# Mutations in a minibinder against a Streptomyces DF family (seleno)protein

Target, a DF family (seleno)protein from an unclassified Streptomyces: MNVEVLVIPDCPHSEPAAARVRQVLTELGLDDVEVSTRVITDQVQAERTGFTGSPTLLIDGHDPFTEPGRQAGLACRVYRTPDGFSGLPSPGQLRQALTSEPSQTRGDTRTGRVHEGKHGP

Starting binder, 94 residues: SILEKKKRKMKEKIRKVKKKLKKMKEKLEKEEEPDKEVISLINVLLEPLQFQEENLKDPKKTRKQMKMLLQTAYDSLKEDRPERAEIMIKLMKV

The two are predicted to dock like this:
Amino acid sequence: MNVEVLVIPDCPHSEPAAARVRQVLTELGLDDVEVSTRVITDQVQAERTGFTGSPTLLIDGHDPFTEPGRQAGLACRVYRTPDGFSGLPSPGQLRQALTSEPSQTRGDTRTGRVHEGKHGP
Amino acid sequence: SILEKKKRKMKEKIRKVKKKLKKMKEKLEKEEEPDKEVISLINVLLEPLQFQEENLKDPKKTRKQMKMLLQTAYDSLKEDRPERAEIMIKLMKV
Repeated sequence: MNVEVLVIPDCPHSEPAAARVRQVLTELGLDDVEVSTRVITDQVQAERTGFTGSPTLLIDGHDPFTEPGRQAGLACRVYRTPDGFSGLPSPGQLRQALTSEPSQTRGDTRTGRVHEGKHGP
Repeated sequence: SILEKKKRKMKEKIRKVKKKLKKMKEKLEKEEEPDKEVISLINVLLEPLQFQEENLKDPKKTRKQMKMLLQTAYDSLKEDRPERAEIMIKLMKV
């Protein structure tokens, strides 16, 4: 499993995003999952990566919080959470996203070790 | 300089948007059953606006960032709170 946190420095939630992701991974017993942080610098890069505002989380290249019609761009993002809107996904939303595998990782994993029976094929 | 004048004008726009959002929040908080979700949205919009006001370097980039933020707020509200969503569109024109 590959986890990337995409950010811009112009947003106040960019700095704490990776820490929250790492905290949730630790709580799940997924301490061996590496989290990378990537600064998005221009619109072309935002479009190429699927960055729709800071922070964006990519799990194996896919944003688990994507919504239809969101456009790539260098702005601050809002998340709808059970407790209202926030600048970050809630810890519960992150737990659900990190334990739900996108179909892309089935059968041809090159990155993760077997973990809690998340076997492809 | 021309850049410093543009920065000041953009900071004024940010302050106007923040002021309108704060008034909207105050009005919502006085309602018999305050809409906590809209209040939370206002709070989460005020954070990047404050940050941008304090750290403004490029007024043209900052204006685009503010418009995108307000567009996101509009999109979040348009289905179930259309009157509140329209306020976000009005704020883009400031």

Binder helices 2 and 3 lay across target loops, chiefly the D10–H13 segment and a stretch from G73 to S86. The target offered nonpolar surface at P12, C76, V78 and F85, flanked by acidic D10 and basic R80. Below, residues belong to the binder unless marked as the target's.

All structures and effects came from computational prediction, and none was measured. Each mutant was built on the running best and compared with it.

## L41→F

For L41→F, the predicted outcome was a large loss of affinity. On helix 2, L41 had rested against target V78 and F85, whereas the mutant could not be placed reliably on the target. The larger, rigid ring may not have fitted there.

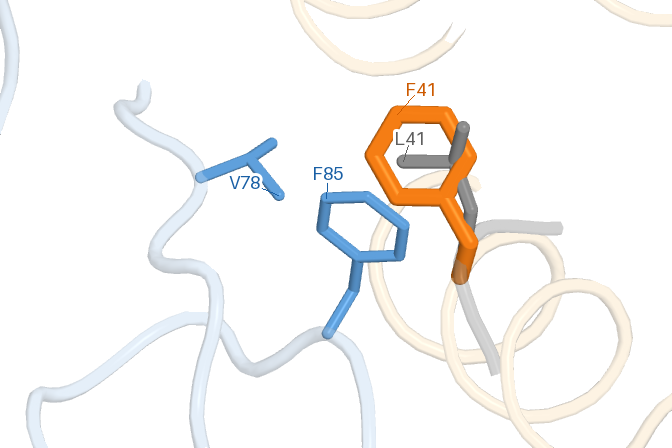
L41→F beside target V78 and F85, with the old side chain gray, the new one orange and target residues blue. These views use one predicted model apiece and draw its polar contacts as dashes; the text counts only contacts that most of the models share.

## L45→A, E47→H and K61→T

Looking at L45→A, E47→H and K61→T together, the computed verdict was strongly unfavorable. On helix 2, L45 had grazed target V78 and E47 had hydrogen-bonded to target H13, while K61 on helix 3 had formed a salt bridge with target D10. No replacement kept a steady contact. The lost polar pairs were plausible causes, but no mutation was tested alone.

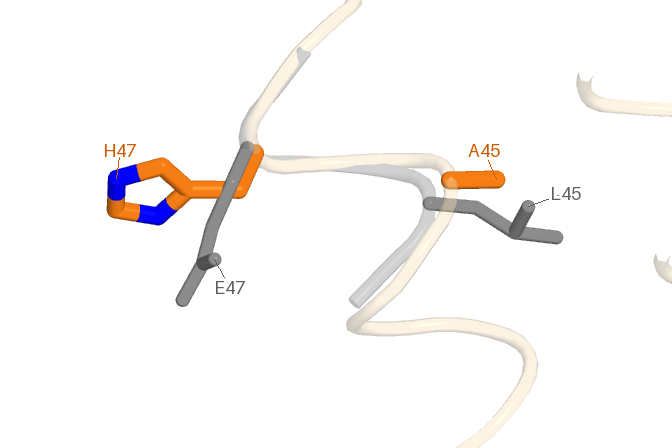
E47→H and L45→A, with the old binder laid onto the new pose and no target residue close enough to draw.

## S76→L

The S76→L mutant was predicted to be a stronger binder and became the running best. On helix 3, serine had touched target F85 and made a backbone hydrogen bond to target R80. Leucine lay against both target V78 and F85, suggesting better burial of this hydrophobic patch. The gain came although L41 lost contact with target V78, and L69 with target C76. Binder R81 also no longer sat near target R80, which may have eased repulsion.

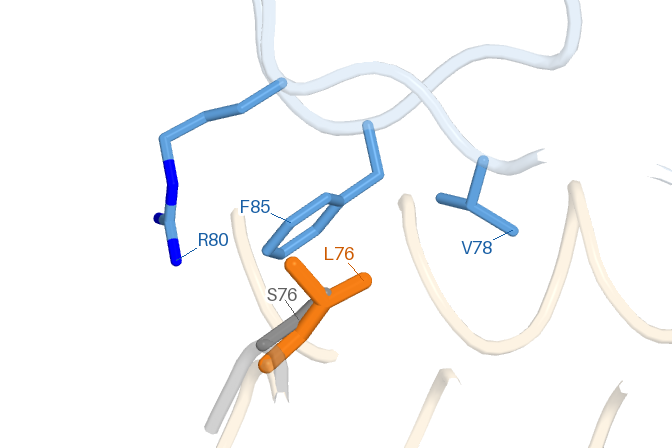
S76→L with target V78, R80 and F85.

## F51→L

With F51→L, binding was expected to be poorer. The helix 2 phenylalanine had covered target D10 and P12, but leucine made no lasting contact, probably because of its shorter reach. L69 regained its contact with target C76, evidently without compensating.

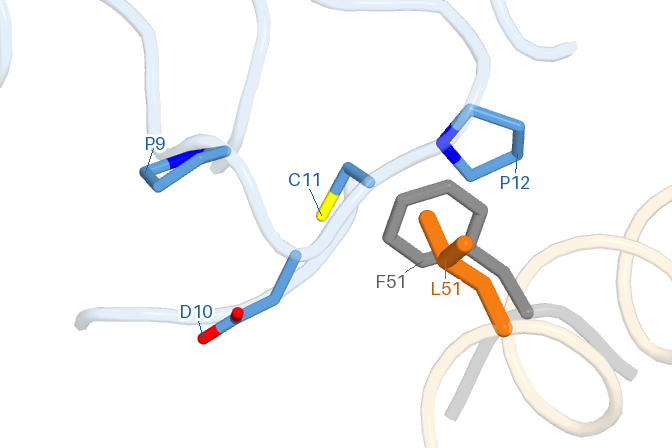
F51→L with target P9, D10, C11 and P12.

## K20→R

For K20→R, the prediction was essentially no change in affinity. Neither side chain at this helix 1 position engaged the target, and the positive charge was conserved. L69 again met target C76, with no apparent benefit.

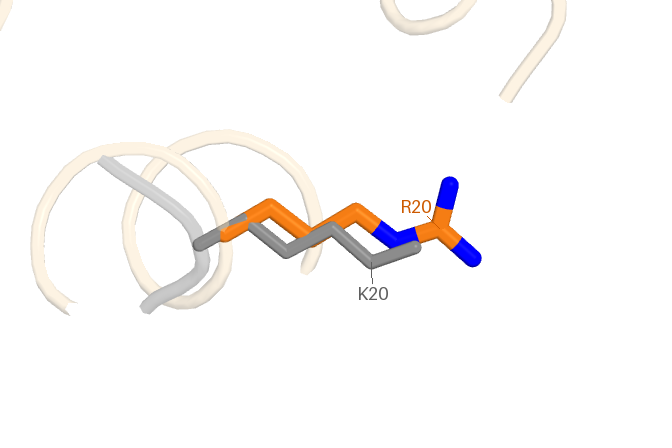
K20→R, with no target residue close enough to draw.

## P48→V, Q50→K and Q52→F

The modelled verdict on P48→V, Q50→K and Q52→F was favorable, and all three helix 2 mutations joined S76→L in the running best. V48 touched target P12 and C76 as proline had, and position 50 stayed out of contact. Q52 had only brushed target D10, whereas F52 settled against target C76. Elsewhere, Q65 lost its hydrogen bond to the backbone of target L74.

The new ring may have added nonpolar burial, and replacing proline, which lacks a backbone NH, may have steadied the helix. Their contributions could not be separated.

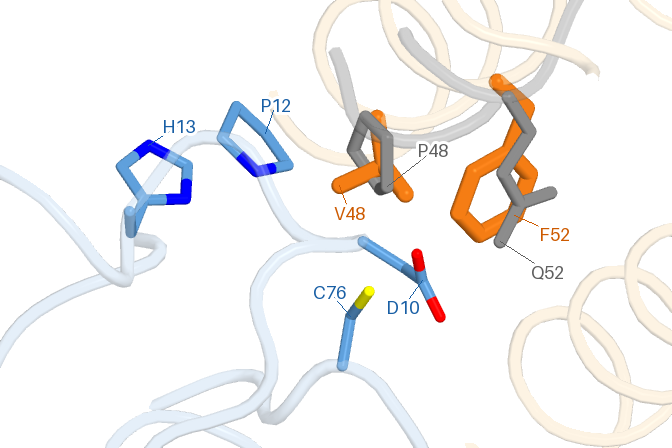
P48→V and Q52→F with target D10, P12, H13 and C76.

## M68→W

As a variant of the running best, M68→W was predicted to bind about equally well. On helix 3, methionine had lain over target G73 and A75. Tryptophan kept these contacts and extended to target Q71 and A72, but the wider footprint brought no advantage, and M68 was retained.

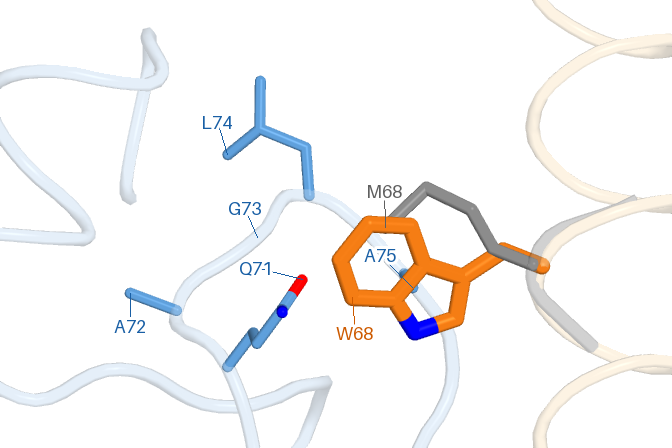
M68→W with target Q71 through A75.

## F51→Y

With F51→Y, binding was expected to be comparable. Tyrosine preserved the contacts that F51 now made with target D10, C11 and P12, and added a hydrogen bond to the backbone of target P9. That bond may only have repaid the cost of removing water from the hydroxyl. F51 was retained.

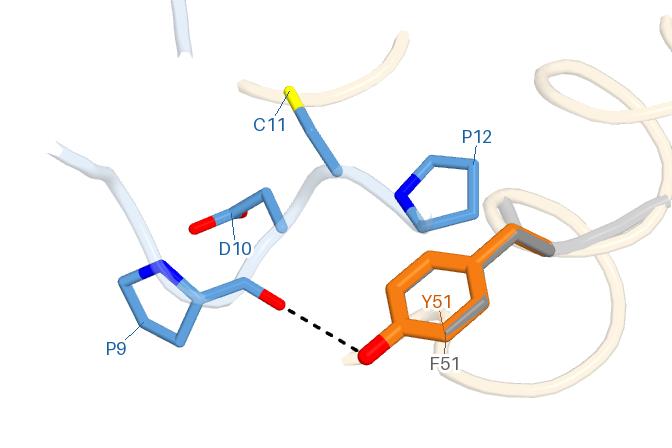
F51→Y with target P9, D10, C11 and P12.

## L76→F

For L76→F, predicted affinity was about the same. Leucine had contacted target V78 and F85, and in the running best its backbone hydrogen-bonded to target R80. Phenylalanine lacked that bond but touched target E67, V78, R80 and F85. Leucine, which was kept, apparently covered the patch well enough.

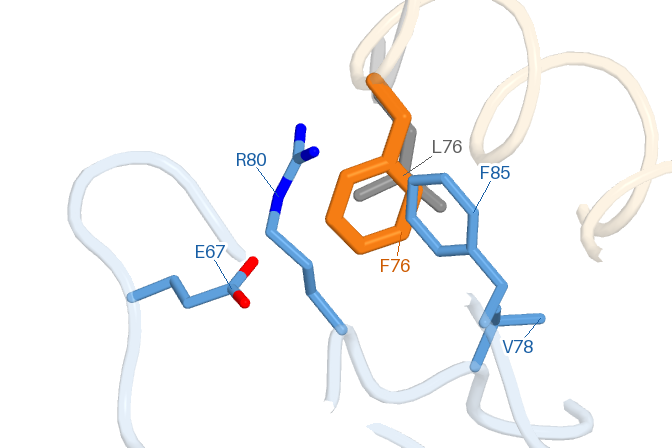
L76→F with target E67, V78, R80 and F85.

## E37→I, S40→D and L41→Y

Looking at E37→I, S40→D and L41→Y, the computed verdict was strongly unfavorable, and no reliable binding pose emerged. Previously, E37 had paired with target R80, both E37 and L41 had touched target F85, and S40 had met target G84 and hydrogen-bonded to the target F85 backbone. The L41→F result made another ring at position 41 a suspect, although the other helix 2 mutations could have contributed.

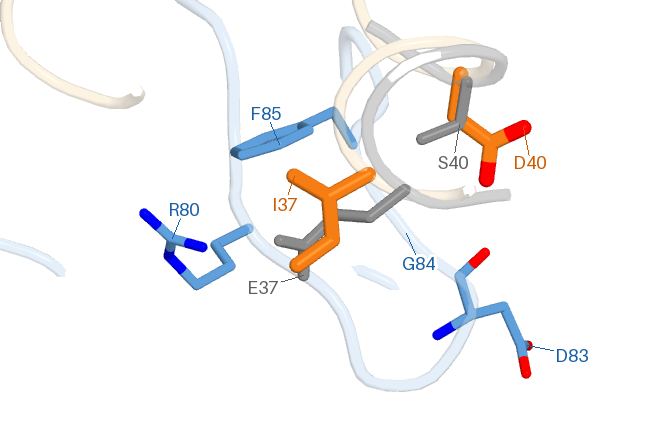
S40→D and E37→I, with the mutant laid onto the earlier pose beside target R80, D83, G84 and F85.

## V44→I, F52→H and M68→L

The mutant carrying V44→I, F52→H and M68→L was modelled as a weaker binder. On helix 2, I44 kept valine's contacts with target V78 and S86 and added target F85. H52 exchanged contact with target C76 for a hydrogen bond to the target D10 backbone. L68 held target A75 but lost target G73, and S40 no longer rested on target G84. Lost packing may have outweighed the additions, though no single mutation could be blamed.

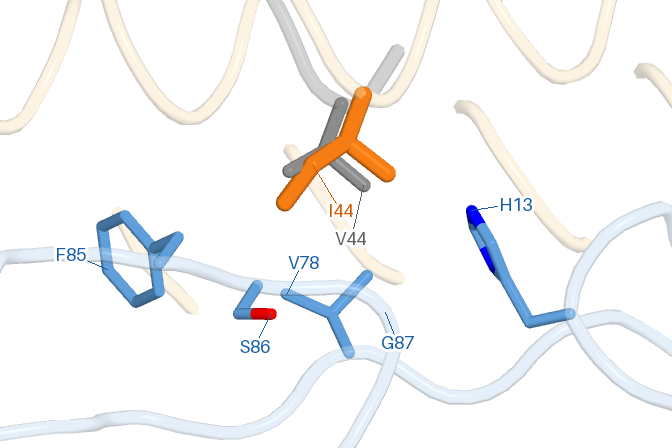
V44→I with target H13, V78, F85, S86 and G87.

## F51→W, F52→Y and M68→E

With F51→W, F52→Y and M68→E, poorer binding was expected. W51 retained target P12 but lost target D10 and C11, and Y52 merely skimmed target D10 and C76. E68 gave up target G73 and A75 for a hydrogen bond to the target L74 backbone. Q65 also bonded to that backbone and left target D10, while E47 lost its packing against target H13. Together, the mutations seemed to loosen the fit around the target's D10–H13 loop.

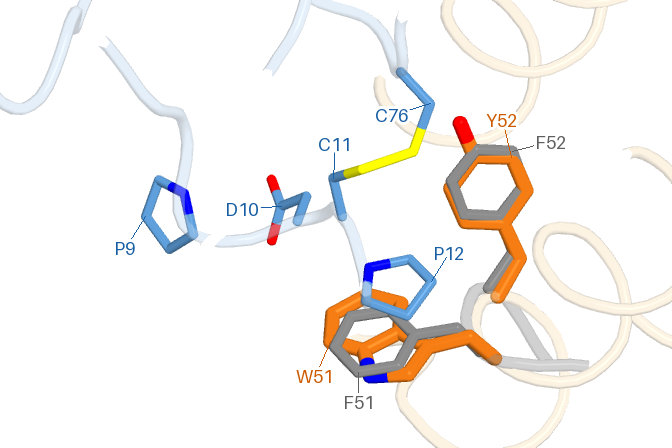
F51→W and F52→Y with target P9 through P12 and C76.

## L41→T

For L41→T, the predicted outcome was a large drop in affinity. Leucine had pressed against target F85, which the smaller, polar threonine scarcely reached. A new contact between M68 and target L74 did not make up for this. Taken with L41→F, the result suggested that position 41 depended on leucine's shape as well as its hydrophobicity.

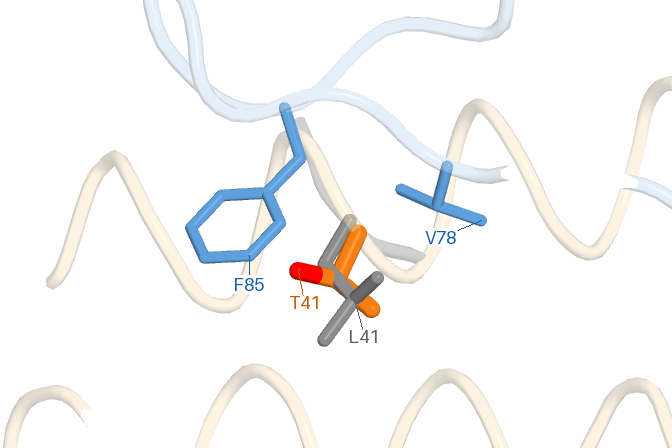
L41→T with target V78 and F85.

## L76→Y

The computed verdict on L76→Y was neutral, so L76 stayed. Tyrosine kept leucine's contacts with target V78 and F85 and also lay against target E67 and R80. It lacked the backbone bond to target R80 but hydrogen-bonded to target E67, R70 and the V78 backbone. As with phenylalanine, reaching beyond the hydrophobic patch appeared to add little.

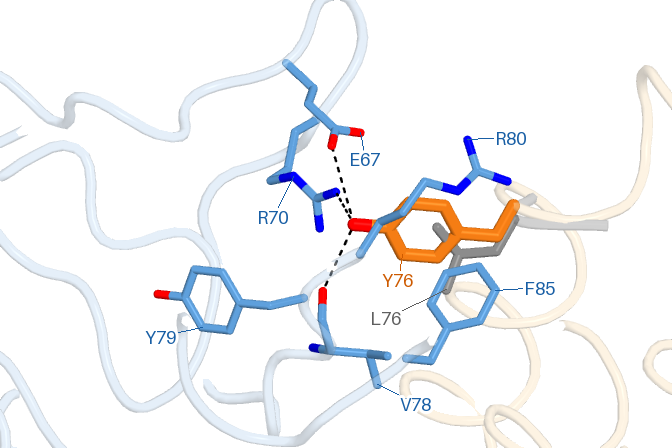
L76→Y with target E67, R70, V78, Y79, R80 and F85.

## F51→L in the V48, K50 and F52 background

Repeated on the newer running best, F51→L was predicted to give a weaker binder. This time leucine touched target C11 and P12, and E47 also reached target P12, but the ring's contact with target D10 was again lost. Both backgrounds thus pointed to the value of a ring spanning this loop.

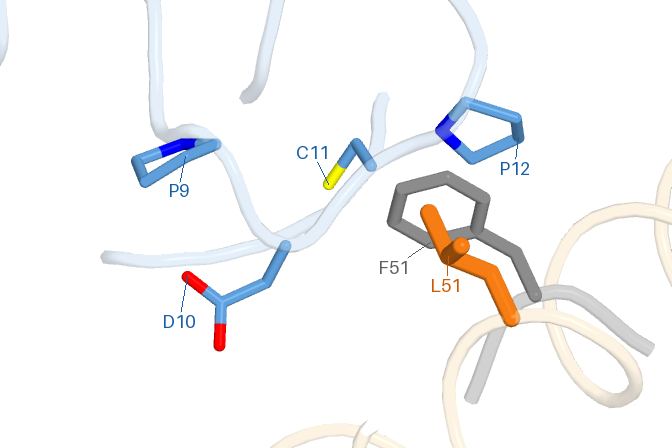
F51→L with target P9, D10, C11 and P12.

## E37→I

With E37→I alone, binding was expected to be comparable, and E37 was retained. Isoleucine kept the contact with target F85 but gave up the salt bridge to target R80, while Q65 regained its bond to the target L74 backbone. The bridge therefore seemed dispensable, which shifted suspicion for the earlier combined loss toward S40→D and L41→Y.

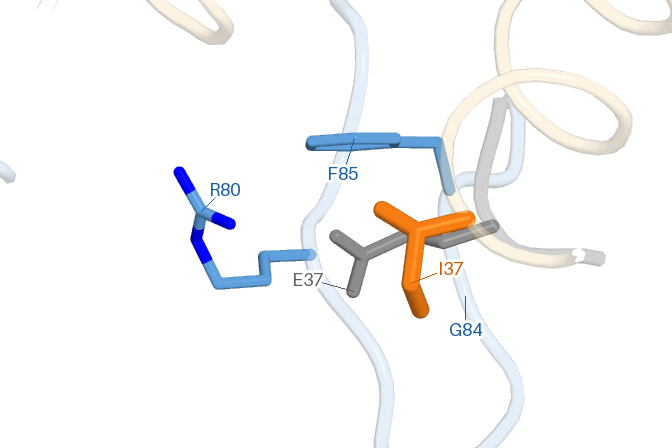
E37→I with target R80, G84 and F85.

## S40→P

For S40→P, the prediction was a loss of affinity. Proline still touched target G84 but could not donate serine's hydrogen bond to the target F85 backbone. It may also have distorted helix 2.

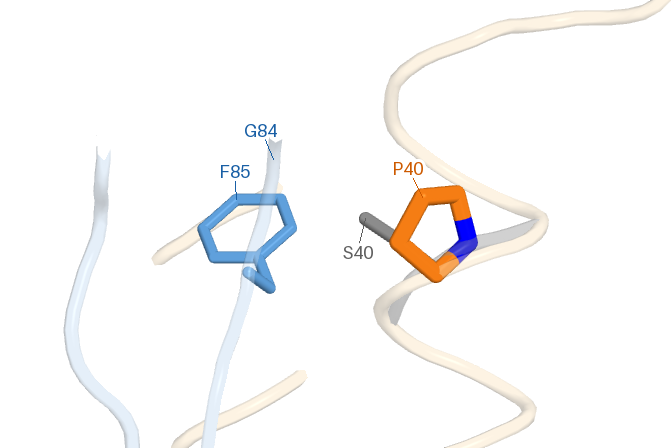
S40→P with target G84 and F85.

## The final design

The best design carried P48→V, Q50→K, Q52→F and S76→L. It was predicted to bind far better than the starting design, with a confidently modelled interface that also placed T72 against target V78.

Final binder: SILEKKKRKMKEKIRKVKKKLKKMKEKLEKEEEPDKEVISLINVLLEVLKFFEENLKDPKKTRKQMKMLLQTAYDLLKEDRPERAEIMIKLMKV

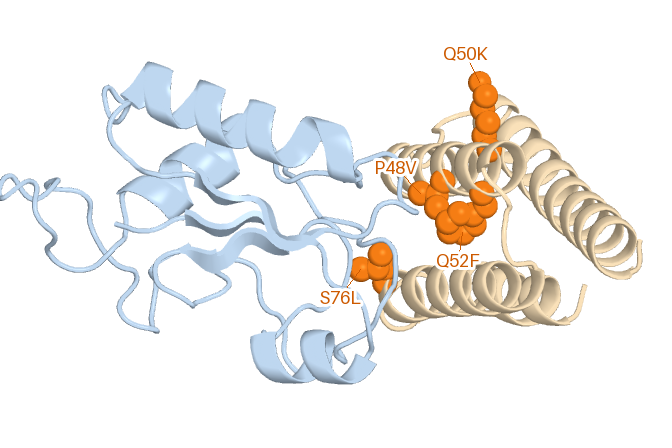
The final complex, with the target pale blue, the binder pale orange and side chains that differ from the start as orange spheres.

## What the target wanted from a binder

At target V78 and F85, the predictions favored leucine at binder position 41 and a sizeable hydrophobic or aromatic residue at 76, where leucine, phenylalanine and tyrosine served alike. Over target D10–P12, they favored phenylalanine or tyrosine at 51. V48 and F52 beside target C76 were favored as part of a group with K50. Polar contacts from S40, E47 and K61 appeared worth keeping, although the last two were changed only in combination.

The predictions disfavored phenylalanine or threonine at 41, leucine at 51, proline at 40, and combinations that made position 52 more polar while replacing M68. Extra bulk at 68 and additional hydrogen bonds at 51 or 76 were tolerated but brought no predicted gain.